Interviewer: This site mixes exposed hydrophobic side chains with acidic and small polar ones, so a binder must cover greasy surface while accommodating groups that prefer water. The target is a CdiI immunity protein domain-containing protein from Promicromonospora, possibly just one domain of it.

Its sequence is: MTALIAFGSDRVQDDYVNSSWWFDFLERHVEPEAGELRRVLDENVSVIGVNFSTMTAEERTVVADWLADAIGADIAASLLTGQSLEHLTDLREKLVVVASREDQGS

The starting minibinder, of 93 residues, is: SDDDFEERRREEKRMIRKFFNELELIGRMIRFLAEHGDDDWEESVDFLRRHLRQIFESIERMDDPEVEELKRMIEELMEKLEEVMELFYRENN

Predicted starting complex, target first:
Amino acid sequence: MTALIAFGSDRVQDDYVNSSWWFDFLERHVEPEAGELRRVLDENVSVIGVNFSTMTAEERTVVADWLADAIGADIAASLLTGQSLEHLTDLREKLVVVASREDQGS
Amino acid sequence: SDDDFEERRREEKRMIRKFFNELELIGRMIRFLAEHGDDDWEESVDFLRRHLRQIFESIERMDDPEVEELKRMIEELMEKLEEVMELFYRENN
Repeated sequence: MTALIAFGSDRVQDDYVNSSWWFDFLERHVEPEAGELRRVLDENVSVIGVNFSTMTAEERTVVADWLADAIGADIAASLLTGQSLEHLTDLREKLVVVASREDQGS
Repeated sequence: SDDDFEERRREEKRMIRKFFNELELIGRMIRFLAEHGDDDWEESVDFLRRHLRQIFESIERMDDPEVEELKRMIEELMEKLEEVMELFYRENN
């Protein structure tokens, strides 16, 4: 089973990740404090995946930055869990592009 | 109270938005499954079916015009899942 990271951009290819890894990843990186960040994540990050095309520009930056940081932490801790380092590195790079808004042709 | 009603209304709107996003993702995942297959396709179909049912149960009692559209999308996705299941049964039997 896979989860889908849909970027909604011609410049960034969608990514399909192992759902077992995705479920564990979401559990490892729970935002602990109630607040705006947690609300944005709860609304836009799902066990099914992430759909960036339905987010505002601000939400895209917040979610992409959070995901990139969380994946970077997993890579640094060697918590790859069925995903290759190459795959996670590529996914993180896509998220950095979205967070910087370079996927929108600025 | 008015504050409680407004907070429940806002929560319902956030849930409805999230469900529209999830249904779009599920539609794309069904197409991916049909085009590329999956060694664990029965488990994949069962997972998507369960998630669709959970969404349906969550919206079933909501009083919002958008709920009817969500219900129709869920019904369409359930039909597509059955089509994919029939395809895989024929290919594996």

How do they meet?

Designer: Mostly through the binder's first helix. Its R14, R17 and K18 face an acidic patch made of target D42, E43 and E59. Further along, binder L25, I26 and M29 cover the surface around target L4 and I48, joined by F47 and H51 from the binder's second helix.

All structures and binding outcomes here are computed, not measured. Each variant is compared with the parent, the best design so far, and only improvements carry forward.

Interviewer: Is L25N bad news for binding?

Designer: Yes, predicted binding is far weaker. Binder L25 nestles among target L4, I48, G49, V50 and N51. Asparagine is similar in size but polar, and probably pays for leaving water without finding good partners. The variant has no reliable placement, so its contacts are unknown.

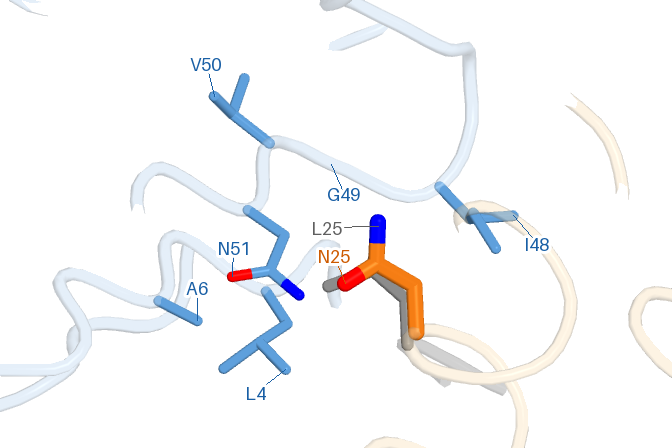
Binder L25N, with the old side chain gray, the new one orange, and target residues including L4, I48 and V50 blue. Only one of the repeated predictions is pictured each time, with dashes for its possible hydrogen bonds; the text goes by what most predictions agree on, which may be fewer bonds.

Interviewer: Does L25Q impair binding?

Designer: Yes, severely, in the prediction. Glutamine reaches further than asparagine, but still brings an amide to a largely hydrophobic spot. That mismatch is my inference, since the modelled complex is again uncertain.

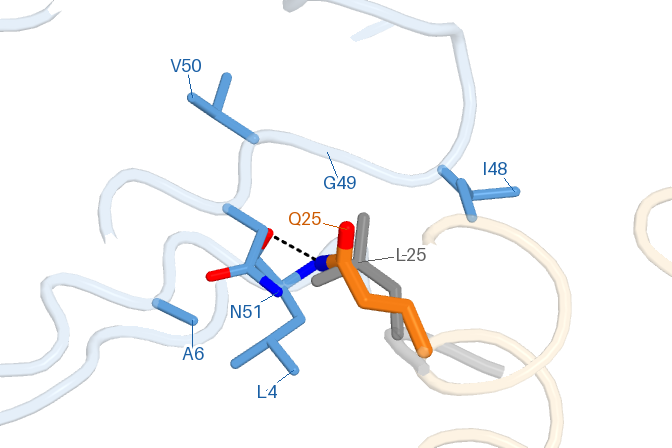
Binder L25Q among target L4, I48, V50 and N51.

Interviewer: Does E24L strengthen the binder's hold?

Designer: No, predicted binding stays roughly where it was. Binder E24 hydrogen-bonds to target N51, whereas leucine only grazes N51 and T54. Binder K18 meanwhile gains a hydrogen bond to the backbone of target V45, so the lost bond may be either dispensable or offset. The parent keeps E24.

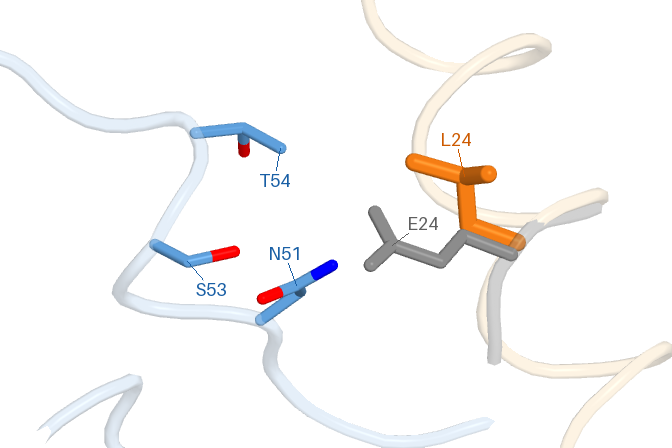
Binder E24L beside target N51, S53 and T54.

Interviewer: Imagine the parent with only L25S changed. How does its affinity compare?

Designer: Its expected affinity is lower. Serine is small and polar, and presumably cannot cover target L4 and I48 as leucine does. No dependable arrangement emerges to show why it suffers less than the amides.

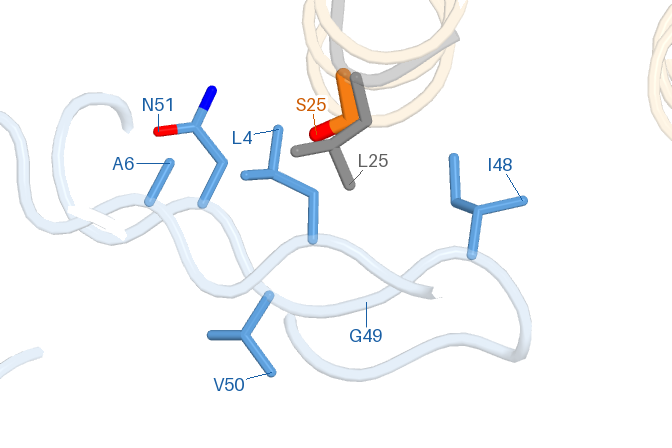
Binder L25S near target L4, A6 and I48.

Interviewer: What's the verdict on K18N?

Designer: Unfavorable, with weaker predicted binding. Binder K18 lies against target E43 and hydrogen-bonds to the backbone of target D42. Asparagine may lack both the reach and the positive charge for this acidic patch, though the variant's own contacts are unresolved.

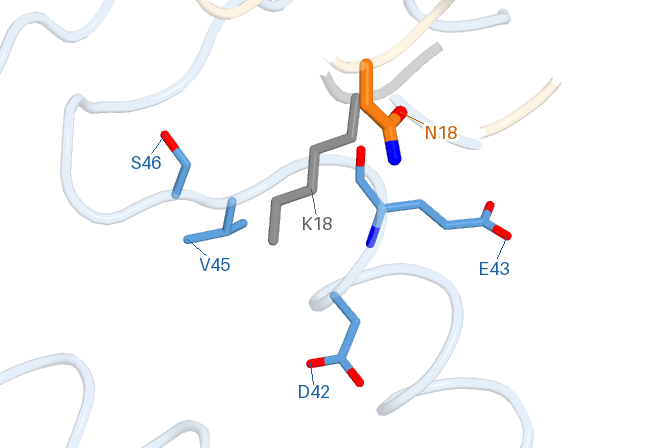
Binder K18N facing target D42, E43, V45 and S46.

Interviewer: Could R17K cost the binder some grip?

Designer: No, the modelled grip stays about as before. Binder R17 forms salt bridges with target E43 and E59 and a hydrogen bond to the backbone of target T54. Lysine merely brushes T54 and E59. Perhaps a positive charge nearby is enough, but with no gain, R17 stays.

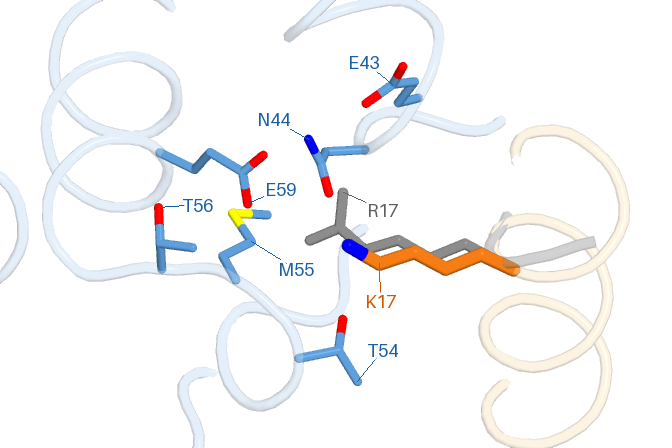
Binder R17K with target E43, T54 and E59.

Interviewer: Is L25Y+S44V bad news?

Designer: Yes, computed binding falls sharply. Tyrosine puts a bulky ring where leucine fits between target L4 and I48, while binder S44, on the second helix, only skims target M1 in the parent. Crowding at position 25 is plausible, but the variant cannot be placed with confidence, and the pair does not separate the two effects.

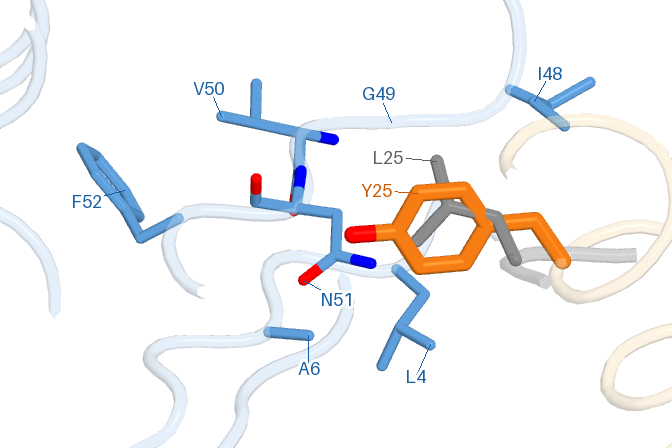
Binder L25Y among target L4, I48, N51 and F52.

Interviewer: Does E22Y impair binding?

Designer: Yes, binding is predicted to suffer. Binder E22, on the first helix, rests against S46 in a target loop and hydrogen-bonds to it. A rigid ring may be unable to reproduce that polar contact, although the new geometry is too uncertain to tell.

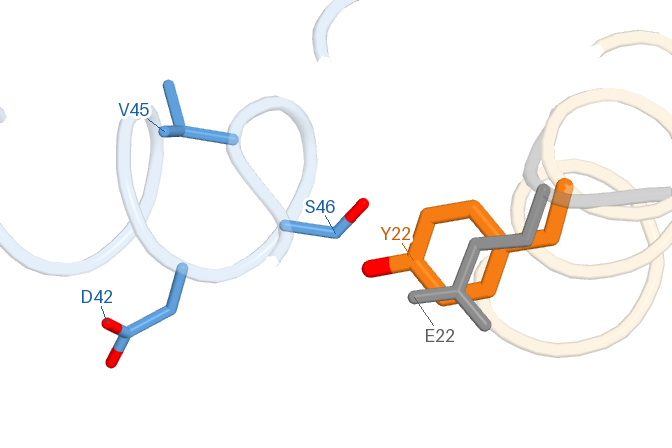
Binder E22Y near target D42, V45 and S46.

Interviewer: Does F32W strengthen the hold?

Designer: No, the predicted hold is much the same. Binder F32, late in the first helix, leans on target Y16, and tryptophan also reaches target T2. Elsewhere, binder R14 loses contact with the like-charged target R39, and binder K18 stops packing against target E43. These changes may cancel, and F32 stays.

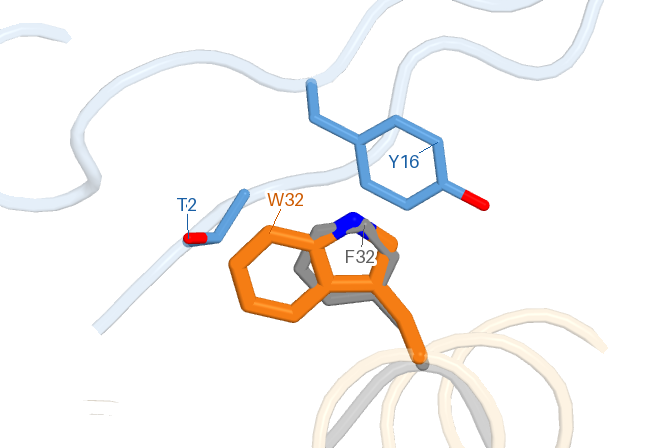
Binder F32W beside target T2 and Y16.

Interviewer: Suppose the only difference is L25F. How does affinity compare?

Designer: It is predicted to be far lower, with no trustworthy docking arrangement. Phenylalanine is hydrophobic too, so greasiness alone seems insufficient. I infer that the space between target L4, I48 and V50 suits a branched leucine better than a broad, flat ring.

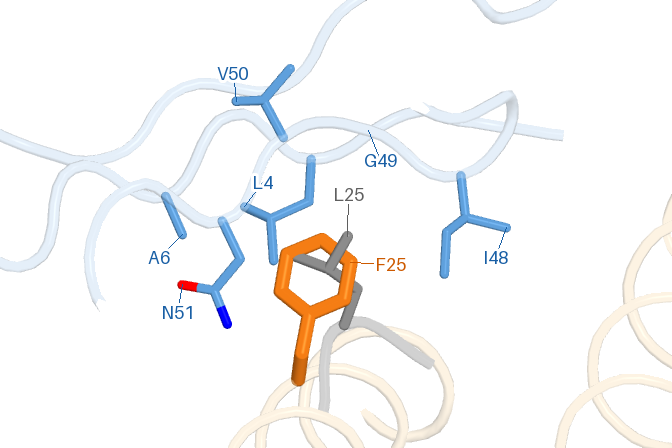
Binder L25F among target L4, I48, G49 and V50.

Interviewer: What's the verdict on R28I?

Designer: Indifferent, with no real change in predicted binding. This first-helix position trades a salt bridge with target D14 for hydrophobic contact with target L4. The two may be worth about the same, and the parent keeps R28.

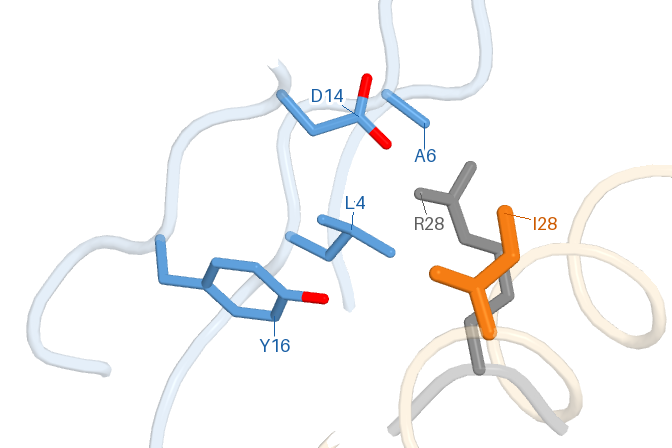
Binder R28I near target L4, D14 and Y16.

Interviewer: Could M29L cost some grip?

Designer: No, the modelled grip tightens greatly. Binder M29 touches target M1 and L4, whereas leucine sits against target T2, A3, L4 and Y16, and binder F32 now reaches T2 as well. A branched, less flexible side chain probably fits these strands more snugly. This variant becomes the parent.

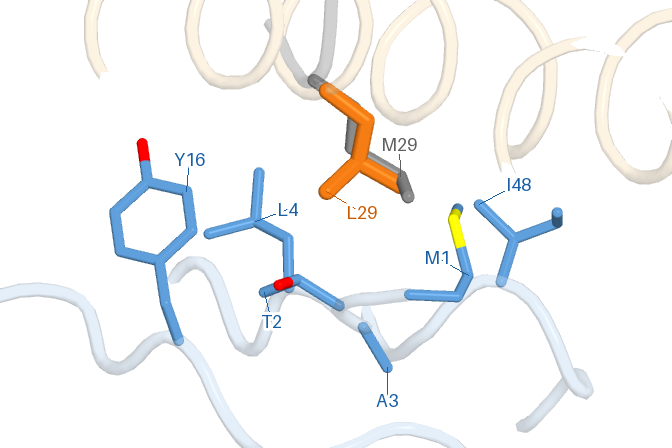
Binder M29L with target M1, T2, A3, L4 and Y16.

Interviewer: Is K18D bad news for this parent?

Designer: Yes, predicted binding is much weaker. Aspartate loses lysine's contacts with target D42 and E43 and finds no lasting substitute. Binder R14 also loses its packing and salt bridge with E43, and binder R17 its bond to the backbone of target T54, although binder E22 gains contact with target I48. Charge repulsion likely unsettles this whole stretch of helix.

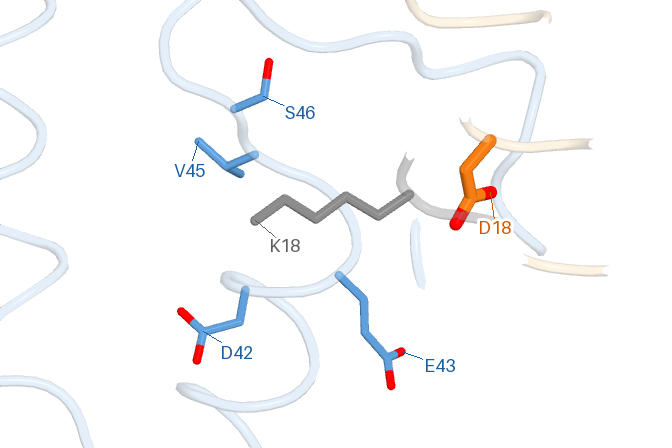
Binder K18D facing target D42 and E43.

Interviewer: Does D38E impair binding?

Designer: No, it improves predicted binding. D38, in a binder loop, hardly reaches target M1. Glutamate lies against M1 and hydrogen-bonds to target T2. The charge is unchanged, so the extra methylene probably supplies the missing reach. D38E joins M29L in the parent.

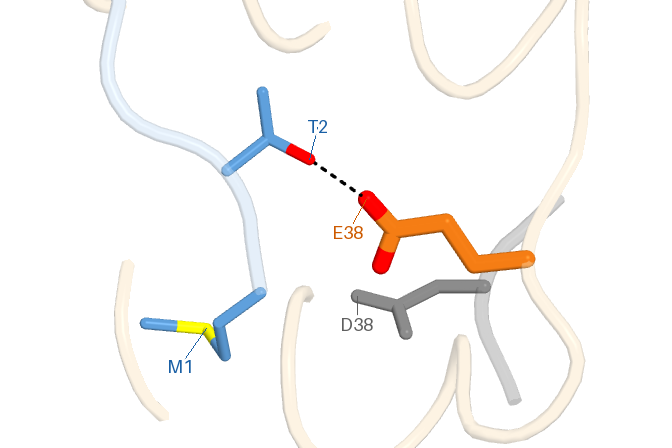
Binder D38E beside target M1 and T2.

Interviewer: Does K18L strengthen the hold?

Designer: No, the computed hold weakens. Leucine makes only glancing contact with target D42, E43, N44 and S46, and its side chain cannot donate lysine's hydrogen bond. Together with asparagine and aspartate, it suggests that removing the long, positive side chain hurts and reversing the charge hurts more.

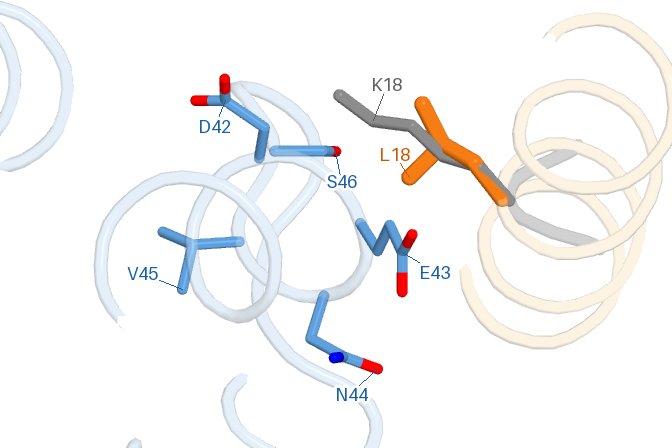
Binder K18L near target D42, E43, N44 and S46.

Interviewer: Picture the parent with N21S+E42K. How does its affinity compare?

Designer: Expected affinity is higher, and both replacements carry forward. Binder S21, on the first helix, touches and hydrogen-bonds to target T54, just as asparagine does. Binder position 42, on the second helix, has no persistent target contact with either side chain. The contacts don't explain the gain, and neither replacement can be credited alone.

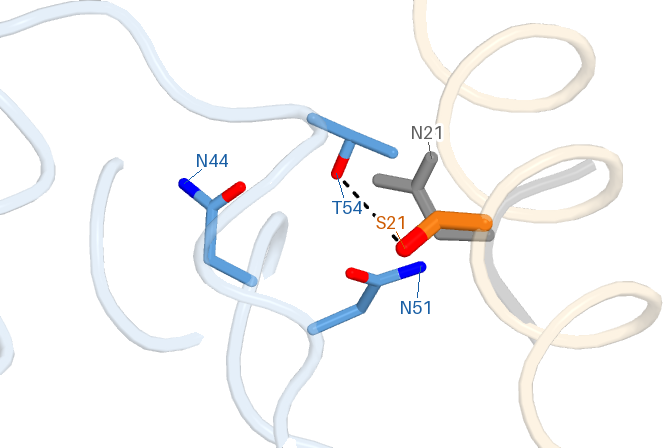
Binder N21S with target N44, N51 and T54.

Interviewer: What's the verdict on G27A?

Designer: Neutral, as predicted binding hardly moves. Alanine generally favors a helix more than glycine does, but neither residue engages the target from this spot on the first helix. The parent keeps G27.

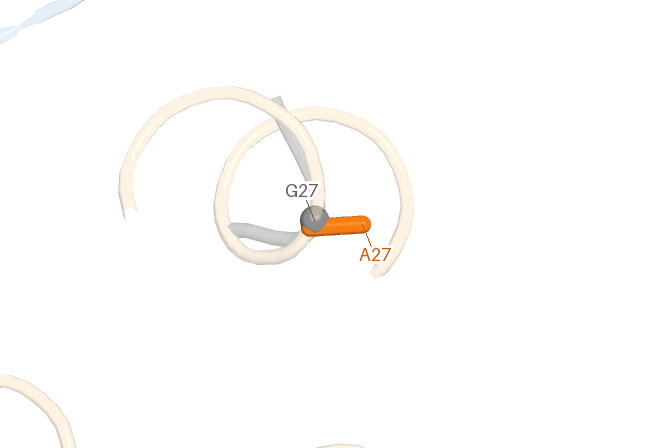
Binder G27A, with no target residue close enough to be drawn.

Interviewer: Could L25Y on its own cost some grip?

Designer: Yes, the predicted grip loosens drastically. Tyrosine keeps most of leucine's neighbors, swaps target G49 for A6, and hydrogen-bonds to the backbone of target L4, I48 and V50. Binder K18, E22 and L29 also gain contacts, with target T54, N51 and I48 respectively. However, binder R14 and R17 both lose their salt bridges to target E43. The ring may shift the helix at the acidic patch's expense, so added contacts need not mean a better fit.

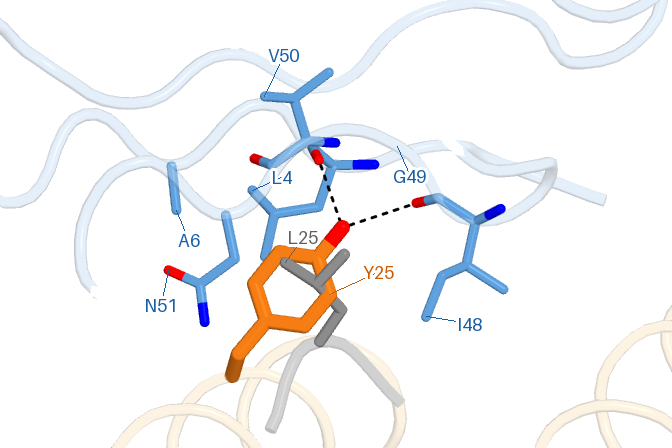
Binder L25Y among target L4, A6, I48, V50 and N51.

Interviewer: Which design comes out best overall?

Designer: The one carrying N21S+M29L+D38E+E42K. It has a confidently modelled interface and is predicted to bind far better than the start.

Its sequence is: SDDDFEERRREEKRMIRKFFSELELIGRLIRFLAEHGEDDWKESVDFLRRHLRQIFESIERMDDPEVEELKRMIEELMEKLEEVMELFYRENN

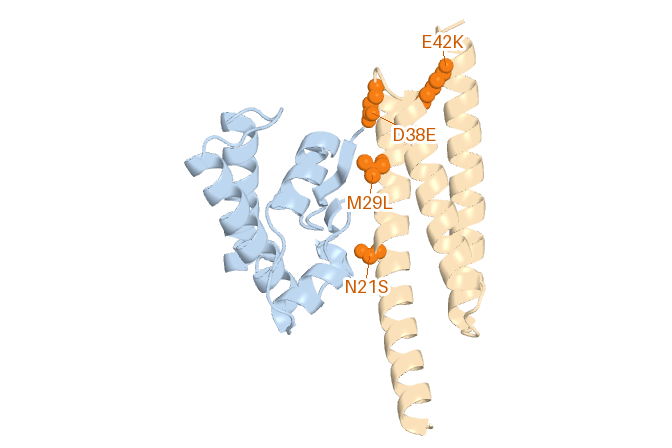
The whole final complex, with the target pale blue, the binder pale orange and side chains that differ from the start as orange spheres.

Interviewer: What does this target want from a binder?

Designer: The predictions favor a helix with leucines at binder positions 25 and 29, the first seated among target L4, I48 and V50, the second against target T2, A3, L4 and Y16. At the acidic patch they favor a long, positive side chain, lysine, at binder position 18. They also prefer glutamate at binder 22, to meet target S46, and at binder 38, to reach target M1 and T2. Binder S21 and K42 are supported only as a pair.

Binder positions 17, 24, 27, 28 and 32 each tolerate the one alternative tried. Binder R14, I26, F47 and H51 contact the target too, but their preferences are untested. The replacements to avoid, by these predictions, are polar or aromatic residues at binder 25, tyrosine at 22, and neutral or especially acidic residues at 18.